Substitution by Substitution: A Nanobody on the Repressor Bm3R1

Our target is Bm3R1, an HTH-type transcriptional repressor from Clostridium, a protein that binds DNA and holds transcription down. The chain shown may be only one domain of it.

Target sequence: MSKRSDILDATLQLIVEESIQSVTLAKILKKADVGSGTLYNYFSSKDDLINALYQDILLKMDTFILSNYDQSEGIKIRFDKLVSGLLEYTLQYFDELNFAEQYAYLLHKTKCHDDTSINNAFIDIVYNLIIEGQNQRIIKNIDTSLVAQIISGIITSVVKGHKGGKLQLDEAKKQEVLNACWHSIRA

The site combines two surfaces. One is helical, where Leu66, Ala121 and Ile125 offer greasy patches beside the acidic Asp62 and Asp124. The other is a polar loop running through Tyr69, Asp70, Gln71 and Ser72. The binder is a nanobody, which meets the target through three loops: CDR1, CDR2 and CDR3.

Starting binder sequence: QVQLQESGGGLVQAGGSLRLSCAASGGTFSPLSMAWFRQAPGKAREFAAGITLIGRRTDYEDSVKGRFTISRDNAKNTMYLQMNSLKPEDTAVYYCAADTKYRGGVASDEDAYNYWGKGTQVTVSS

The predicted pose of the binder on its target:
């Protein structure tokens, strides 16, 4: 484990336990057990550190979900891979996803990161798939962003129910969730 | 089937410019990455430049940086290579390659690419 990774892990844990607004460099230094000189070797500010955490999470999400994705396959097969990957990612990395969603919302409201991507490759590939599916009349001809939000909403709600003890997601139920996602947006 | 077709090769004097094109077709094919590889006489095929669909990330072999510019028109499903300040050592057959799998960026290893064009000759005279 690098000192950089230790700092990022501590920052994520603090944000999950408290909030982005309440986290300070002092708390991060204490949690990570590093000196301020070490932190500043990697990050120029708290904002830089939190943005670096966000970018690291987006990169890991892309790697996790897209490892078996192949753009040469049909729309339904690609959809199934992306949505099953999102379901498994959300189950395994729930805290990371929740942080990333909160931070992306803050970036959008402030417009302070014009040179920093808000979306990752996974999100862009999802939009590319939806548009392609709509052009082929396989996916409903409705607002592309609405399609993406419907899928995300189903996945997030089901995982929240699972983690809260309301629902036990076995492989059969996971398949039912994937079917529901497809039928919610199919033409 | 994905089909790749290069064009724009030819003979040019040192210091000149050429623009290569590669059209990708085959139903609704839109590869996640495309690249140019080149093979000089008697040498192995080597990476020259690549570009991704998502993020428009580019990468260049060191000897062409600053002289070559790769671009991609996703609507026409066509990749371009603008080659300026050409040198005799740029003489090669230039191959278009495409990758439909996600790699996190541009791959420089030819084994990452499953779709290849037949190549176009570029000859740079002294």

Residues are numbered sequentially along each chain, not by an antibody scheme. Nothing here was measured: the structures and the binding effects are all computational predictions. Each mutant is compared with the incumbent, the best design so far.

1. The first mutant carries T28P in CDR1 and T100N in CDR3. It is predicted to bind far more weakly, so the incumbent stays. In the incumbent, the binder's Thr28 hydrogen-bonds to the target's Glu132 and lies against Gln136. Thr100 hydrogen-bonds to Asp70, pairs backbone to backbone with Gln71 and also touches Ser72. With both changed, the model finds no placement it trusts. Proline has no side-chain hydroxyl to offer Glu132, which may be part of the cost, but the two substitutions cannot be separated.

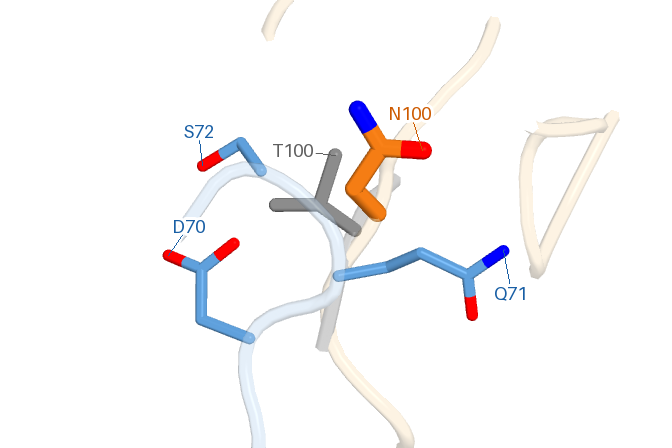
Close-up of T100N, with the old side chain in gray, the new one in orange and the target's Asp70, Gln71 and Ser72 in blue. In every panel, a dashed line is a polar contact in that particular model; only those that persist from model to model count as bonds in the text.

2. Next come T28A and L32Y in CDR1, I54Y in CDR2 and Y115L in CDR3. Together they are computed to be strongly unfavorable, and the incumbent is kept. Leu32 rests on the target's Tyr69, Gln71 and Ile125, while Ile54 sits against Ala121, Asp124 and Ile125. Tyr115 only grazes Ser72. The mutant has no reliable pose. Two compact greasy side chains become large aromatic ones, and a likely problem is size, though any of the four could be to blame.

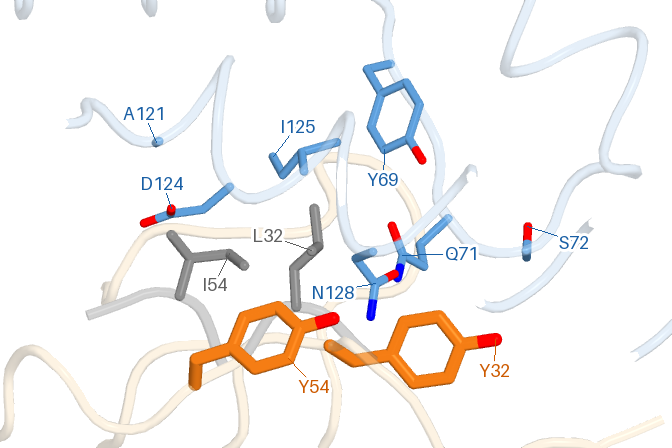
Close-up of I54Y and L32Y, laid onto the earlier design's pose, with the target's Tyr69, Gln71, Ser72, Ala121, Asp124, Ile125 and Asn128.

3. This mutant pairs Y102M with Y115F, both in CDR3. The prediction is much worse binding, and the incumbent holds its place. Tyr102 lies across the target's Asp62, Leu66 and Ala121, a mixed patch of acid and grease. Methionine is greasy too, but it lacks the aromatic ring and the hydroxyl, and that is a plausible reason for the loss. Tyr115 makes so little contact that Y115F looks the less likely culprit, though no mutant tests it alone.

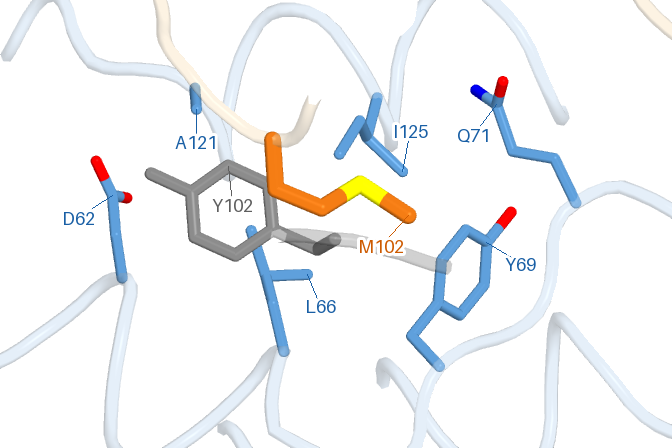
Close-up of Y102M, with the target's Asp62, Leu66, Tyr69, Gln71, Ala121 and Ile125.

4. Four substitutions arrive together: I54F in CDR2, then K101R, Y102R and Y115P in CDR3. The mutant is predicted to be severely deleterious, and it is set aside. Lys101 lies against the target's Asp70, a natural match of opposite charges that arginine would in principle preserve. Y102R is harder to accommodate, since it puts a charge where Tyr102 meets Leu66 and Ala121. That is an inference; the binding pose is lost as a whole, with no way to apportion the damage.

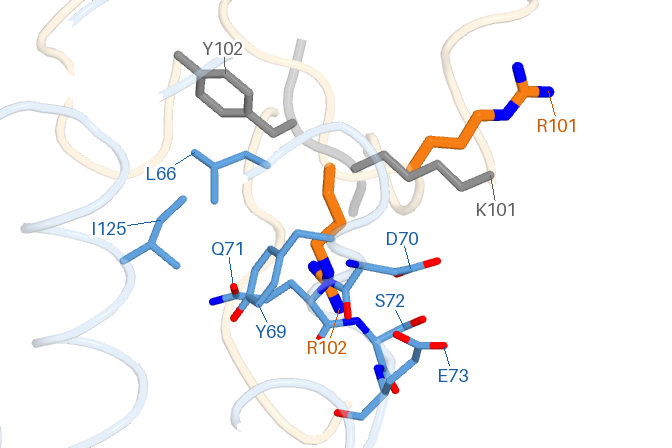
Close-up of Y102R and K101R, laid onto the earlier design's pose, with the target's Leu66, Tyr69, Asp70, Gln71, Ser72, Glu73 and Ile125.

5. Here L32Y in CDR1 returns, now with T100Q in CDR3. This mutant, too, is predicted to bind far worse, and the incumbent remains. Leu32 and Thr100 both work on the target's loop, Leu32 at Tyr69 and Gln71, Thr100 at Asp70, Gln71 and Ser72. Glutamine is still polar, so polarity alone does not seem to be enough at position 100. Its longer side chain may not fit where threonine does, but L32Y could equally be responsible.

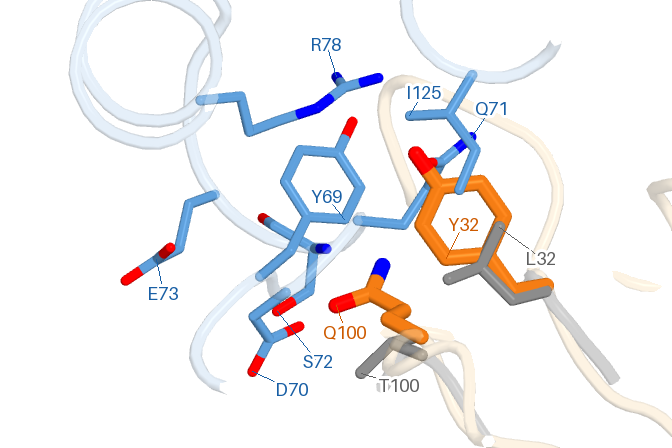
Close-up of L32Y and T100Q, laid onto the earlier design's pose, with the target's Tyr69, Asp70, Gln71, Ser72, Glu73, Arg78 and Ile125.

6. The substitutions are S30N in CDR1 and G55T in CDR2. This mutant is predicted to bind better, and it becomes the new incumbent. Ser30 had a backbone hydrogen bond to the target's Gln71; Asn30 has only light touches on Gln71, Asn128 and Glu132. Gly55 had no steady contact, whereas Thr55 rests on Ala121. The whole pose shifts as well: Ile54 gives up Ala121 and gains Asn128, and Tyr102 reaches Ile125. The new contacts from Thr55 and Tyr102 may outweigh the lost hydrogen bond, but the pair was not split.

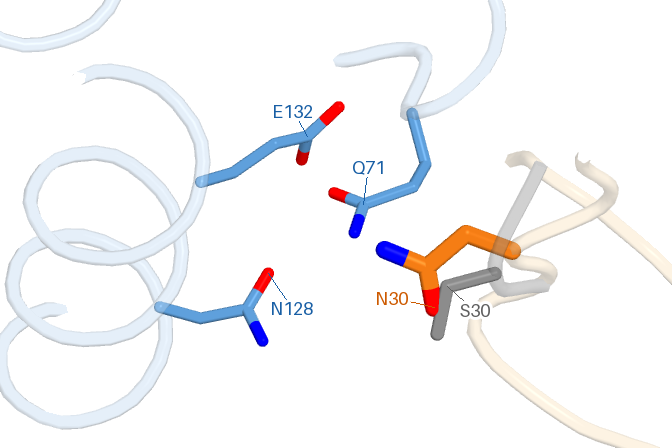
Close-up of S30N, with the target's Gln71, Asn128 and Glu132.

7. N30S now puts serine back in CDR1, alongside D111E in CDR3. The mutant is predicted to be about neutral, so the incumbent is unchanged. Ser30 grazes only the target's Gln71, without the light touches Asn30 had on Asn128 and Glu132. Residue 111 has no steady contact as either acid, and the swap keeps its negative charge. Such faint contacts probably contribute little.

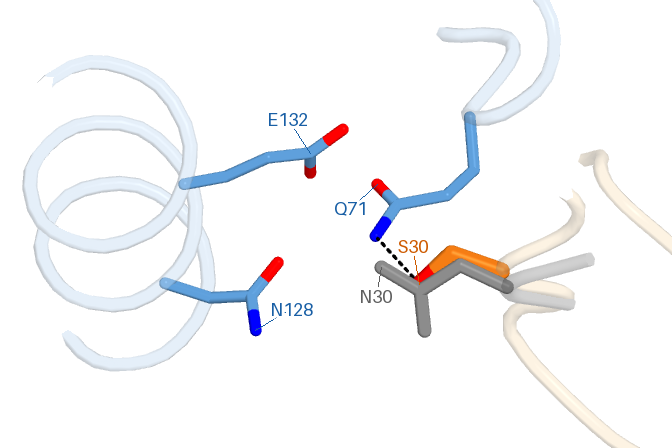
Close-up of N30S, with the target's Gln71, Asn128 and Glu132.

8. This mutant combines N30W and L32H in CDR1 with T100Q and K101M in CDR3. It is computed to be highly unfavorable, and the incumbent stands. The target's loop is where most of the old contacts lie: Leu32 on Tyr69 and Gln71, Thr100 on Asp70, Gln71 and Ser72, Lys101 on Asp70. None can be placed with confidence afterwards. K101M removes a positive charge facing an aspartate, a likely loss, yet three other changes accompany it.

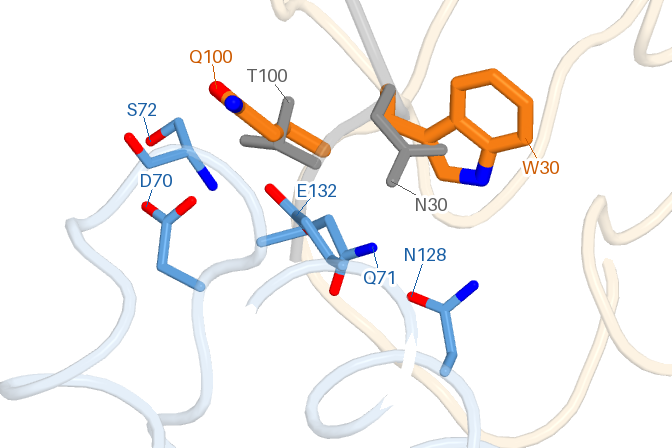
Close-up of T100Q and N30W, laid onto the earlier design's pose, with the target's Asp70, Gln71, Ser72, Asn128 and Glu132.

9. N30W and L32F in CDR1 join I54P in CDR2 and Y102K in CDR3. Predicted binding falls sharply, and the incumbent is retained. Ile54 had been lying on the target's Asp124, Ile125 and Asn128. Tyr102 had been covering Asp62, Leu66, Ala121 and Ile125, with a backbone-to-backbone hydrogen bond to Tyr69. Lysine swaps an aromatic ring for a charged chain beside three greasy residues, which probably hurts, though its share is unknown.

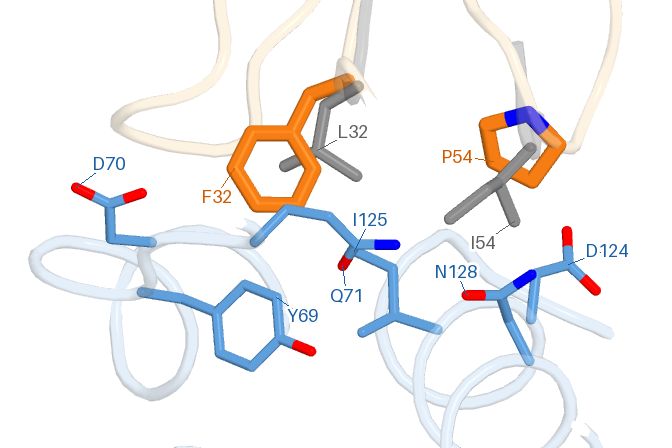
Close-up of I54P and L32F, laid onto the earlier design's pose, with the target's Tyr69, Asp70, Gln71, Asp124, Ile125 and Asn128.

10. The next four are N30S in CDR1, T52N in CDR2, and G104I and A112L in CDR3. The mutant is predicted to bind more tightly and takes over as the incumbent. Gly104 had no steady contact, but Ile104 packs against the target's Leu59 and Asp62. Residues 52 and 112 have none before or after, and Ser30 merely brushes Gln71. Ile54 returns to Ala121 while leaving Asp124 and Asn128, and Thr55 eases off Ala121. Greasy Ile104 against Leu59 is the most visible gain, though the credit is not isolated.

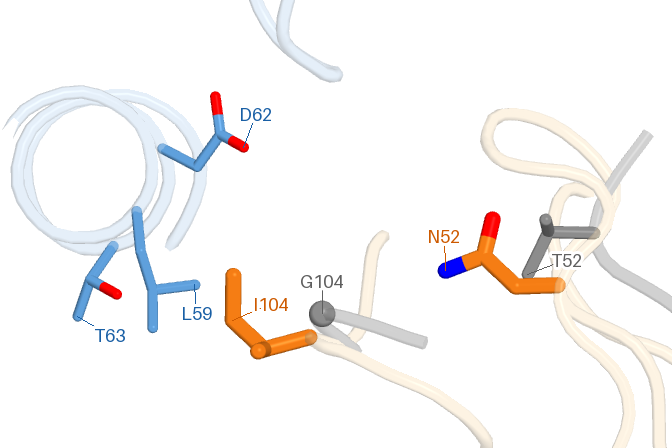
Close-up of G104I and T52N, with the target's Leu59, Asp62 and Thr63.

11. L32I in CDR1 comes with T100I, K101T and Y102R in CDR3. The mutant is predicted to be strongly deleterious, and the incumbent survives. Three neighboring CDR3 residues change at once, the ones that hold the target's Asp70, Gln71 and Ser72 and cover Leu66, Ala121 and Ile125. Isoleucine cannot replace the hydrogen bond from Thr100 to Asp70, and threonine lacks the charge of Lys101. Either could contribute to the loss of a credible pose.

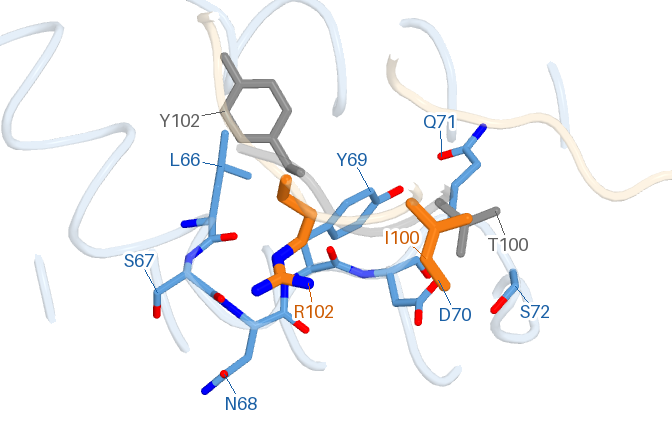
Close-up of Y102R and T100I, laid onto the earlier design's pose, with the target's Leu66, Ser67, Asn68, Tyr69, Asp70, Gln71 and Ser72.

12. S30A and L32D in CDR1 are combined with T100G and I104R in CDR3. This mutant is predicted to bind much more weakly, leaving the incumbent in place. L32D puts a charge where a greasy side chain met the target's Tyr69 and Gln71, and T100G removes the side chain near Asp70. I104R swaps grease for charge beside Leu59 and Asp62. Arginine might attract the aspartate, but it suits the leucine poorly. The interface as a whole can no longer be modelled with confidence.

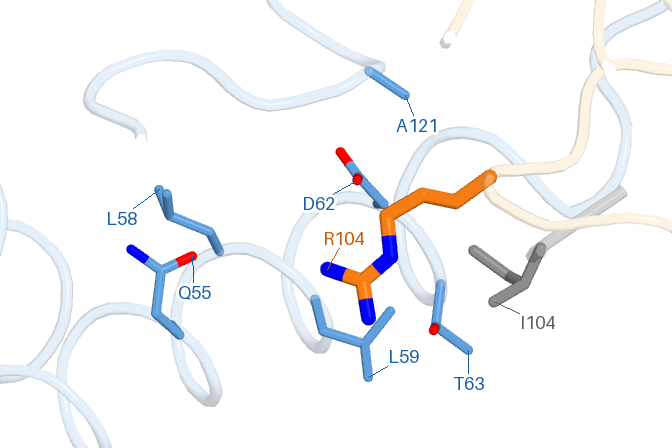
Close-up of I104R, laid onto the earlier design's pose, with the target's Gln55, Leu58, Leu59, Asp62, Thr63 and Ala121.

13. Now S30D and L32I in CDR1, I54T in CDR2 and T100L in CDR3. Together they are computed to be very unfavorable, and the incumbent is not replaced. Ile54 lies on the target's Ala121 and Ile125, and threonine is smaller in greasy surface and more polar. T100L, conversely, puts grease where a hydroxyl sits near Asp70. Both swaps run against the local polarity, a reasonable but unproven explanation for the lost pose.

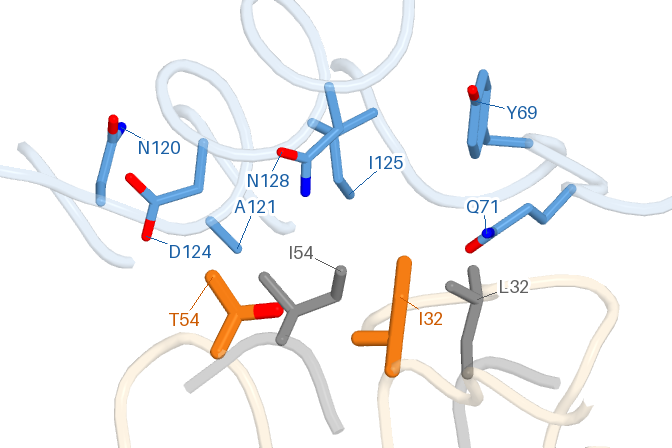
Close-up of I54T and L32I, with the target's Tyr69, Gln71, Asn120, Ala121, Asp124, Ile125 and Asn128.

14. Only two substitutions this time, L32Y in CDR1 and T100V in CDR3. Even so, the mutant is predicted to bind far worse, and the incumbent stays. Valine is close to threonine in size but has no hydroxyl, so it cannot supply a side-chain hydrogen bond to the target's Asp70. That may matter, but L32Y also disturbs the contact with Tyr69 and Gln71, and the model offers no dependable pose to judge by.

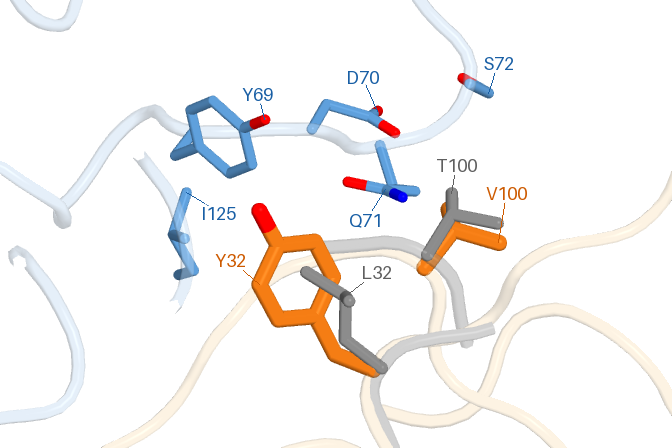
Close-up of L32Y and T100V, laid onto the earlier design's pose, with the target's Tyr69, Asp70, Gln71, Ser72 and Ile125.

15. S30G and L32P in CDR1, T55V in CDR2 and Y102R in CDR3 make up this mutant. It is predicted to be heavily deleterious, and the incumbent carries on. Ser30 and Thr55 only brush the target, at Gln71 and Ala121. Leu32 and Tyr102 do more, and Y102R again sets a charge against Leu66, Ala121 and Ile125. That mismatch is a likely contributor, not an isolated cause.

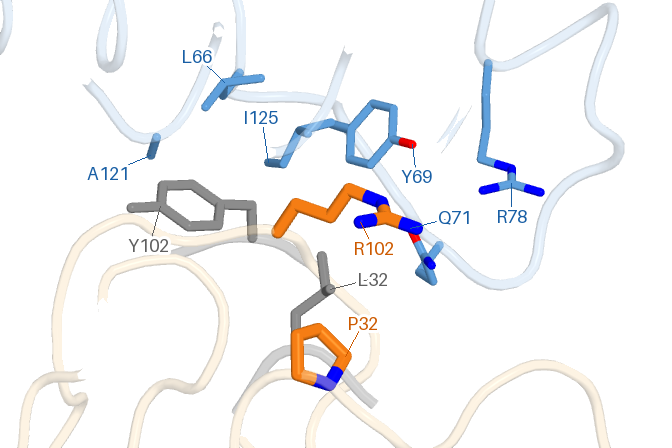
Close-up of Y102R and L32P, laid onto the earlier design's pose, with the target's Leu66, Tyr69, Gln71, Arg78, Ala121 and Ile125.

16. L32I in CDR1, I54L in CDR2, and Y102W and I104P in CDR3 complete this mutant. It is predicted to bind far more weakly, and the incumbent is kept, yet here the new contacts can be read. Ile32 still rests on the target's Tyr69 and Gln71. Leu54 keeps Ile125 but loses Ala121. Trp102 gains Asp62 and Thr63, loses Ile125 and keeps its backbone hydrogen bond to Tyr69. Pro104 loses both Leu59 and Asp62, probably because it offers less greasy surface than isoleucine. These modest changes do not fully explain so large a drop.

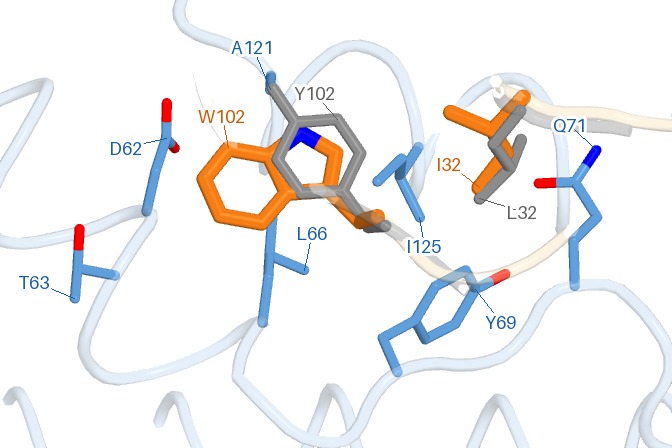
Close-up of Y102W and L32I, with the target's Asp62, Thr63, Leu66, Tyr69, Gln71, Ala121 and Ile125.

The best design overall is therefore the mutant from paragraph 10, which combines G55T with T52N, G104I and A112L and has serine at position 30. It is predicted to bind far better than the starting binder, with a confidently modelled interface.

Final binder sequence: QVQLQESGGGLVQAGGSLRLSCAASGGTFSPLSMAWFRQAPGKAREFAAGINLITRRTDYEDSVKGRFTISRDNAKNTMYLQMNSLKPEDTAVYYCAADTKYRIGVASDEDLYNYWGKGTQVTVSS

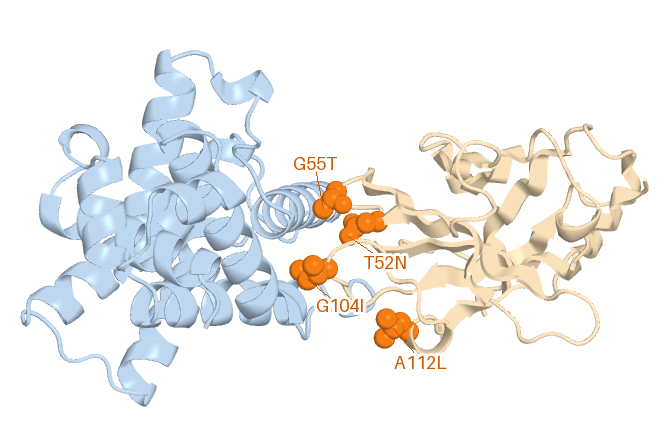
The whole final complex, with the target in pale blue, the binder in pale orange and the side chains that differ from the start as orange spheres.

What does this target want from a binder? On its polar loop, the predictions favor threonine at position 100, hydrogen-bonded to Asp70 and paired with Gln71. Every replacement, whether polar, greasy or glycine, appears in a mutant that fails. They also favor lysine at 101, facing Asp70, and leucine at 32, against Tyr69 and Gln71. Isoleucine can keep the contacts of Leu32, but only in mutants that rank far worse.

On the helices, they favor a compact greasy residue at 54, isoleucine, against Ala121 and Ile125, and tyrosine at 102, over Leu66, Ala121 and Ile125. Isoleucine at 104 adds contact with Leu59 and Asp62, while arginine and proline there both sit in losing mutants. Threonine at 55 arrives with a gain, but its own contact ends up slight. Position 30 tolerates serine or asparagine.

Avoid charge at 32 and 102, bulky aromatics at 32 and 54, and changing several of these anchors at once. The doubt remains throughout: every mutant carried more than one substitution, so these are preferences of the predictions, not proven rules.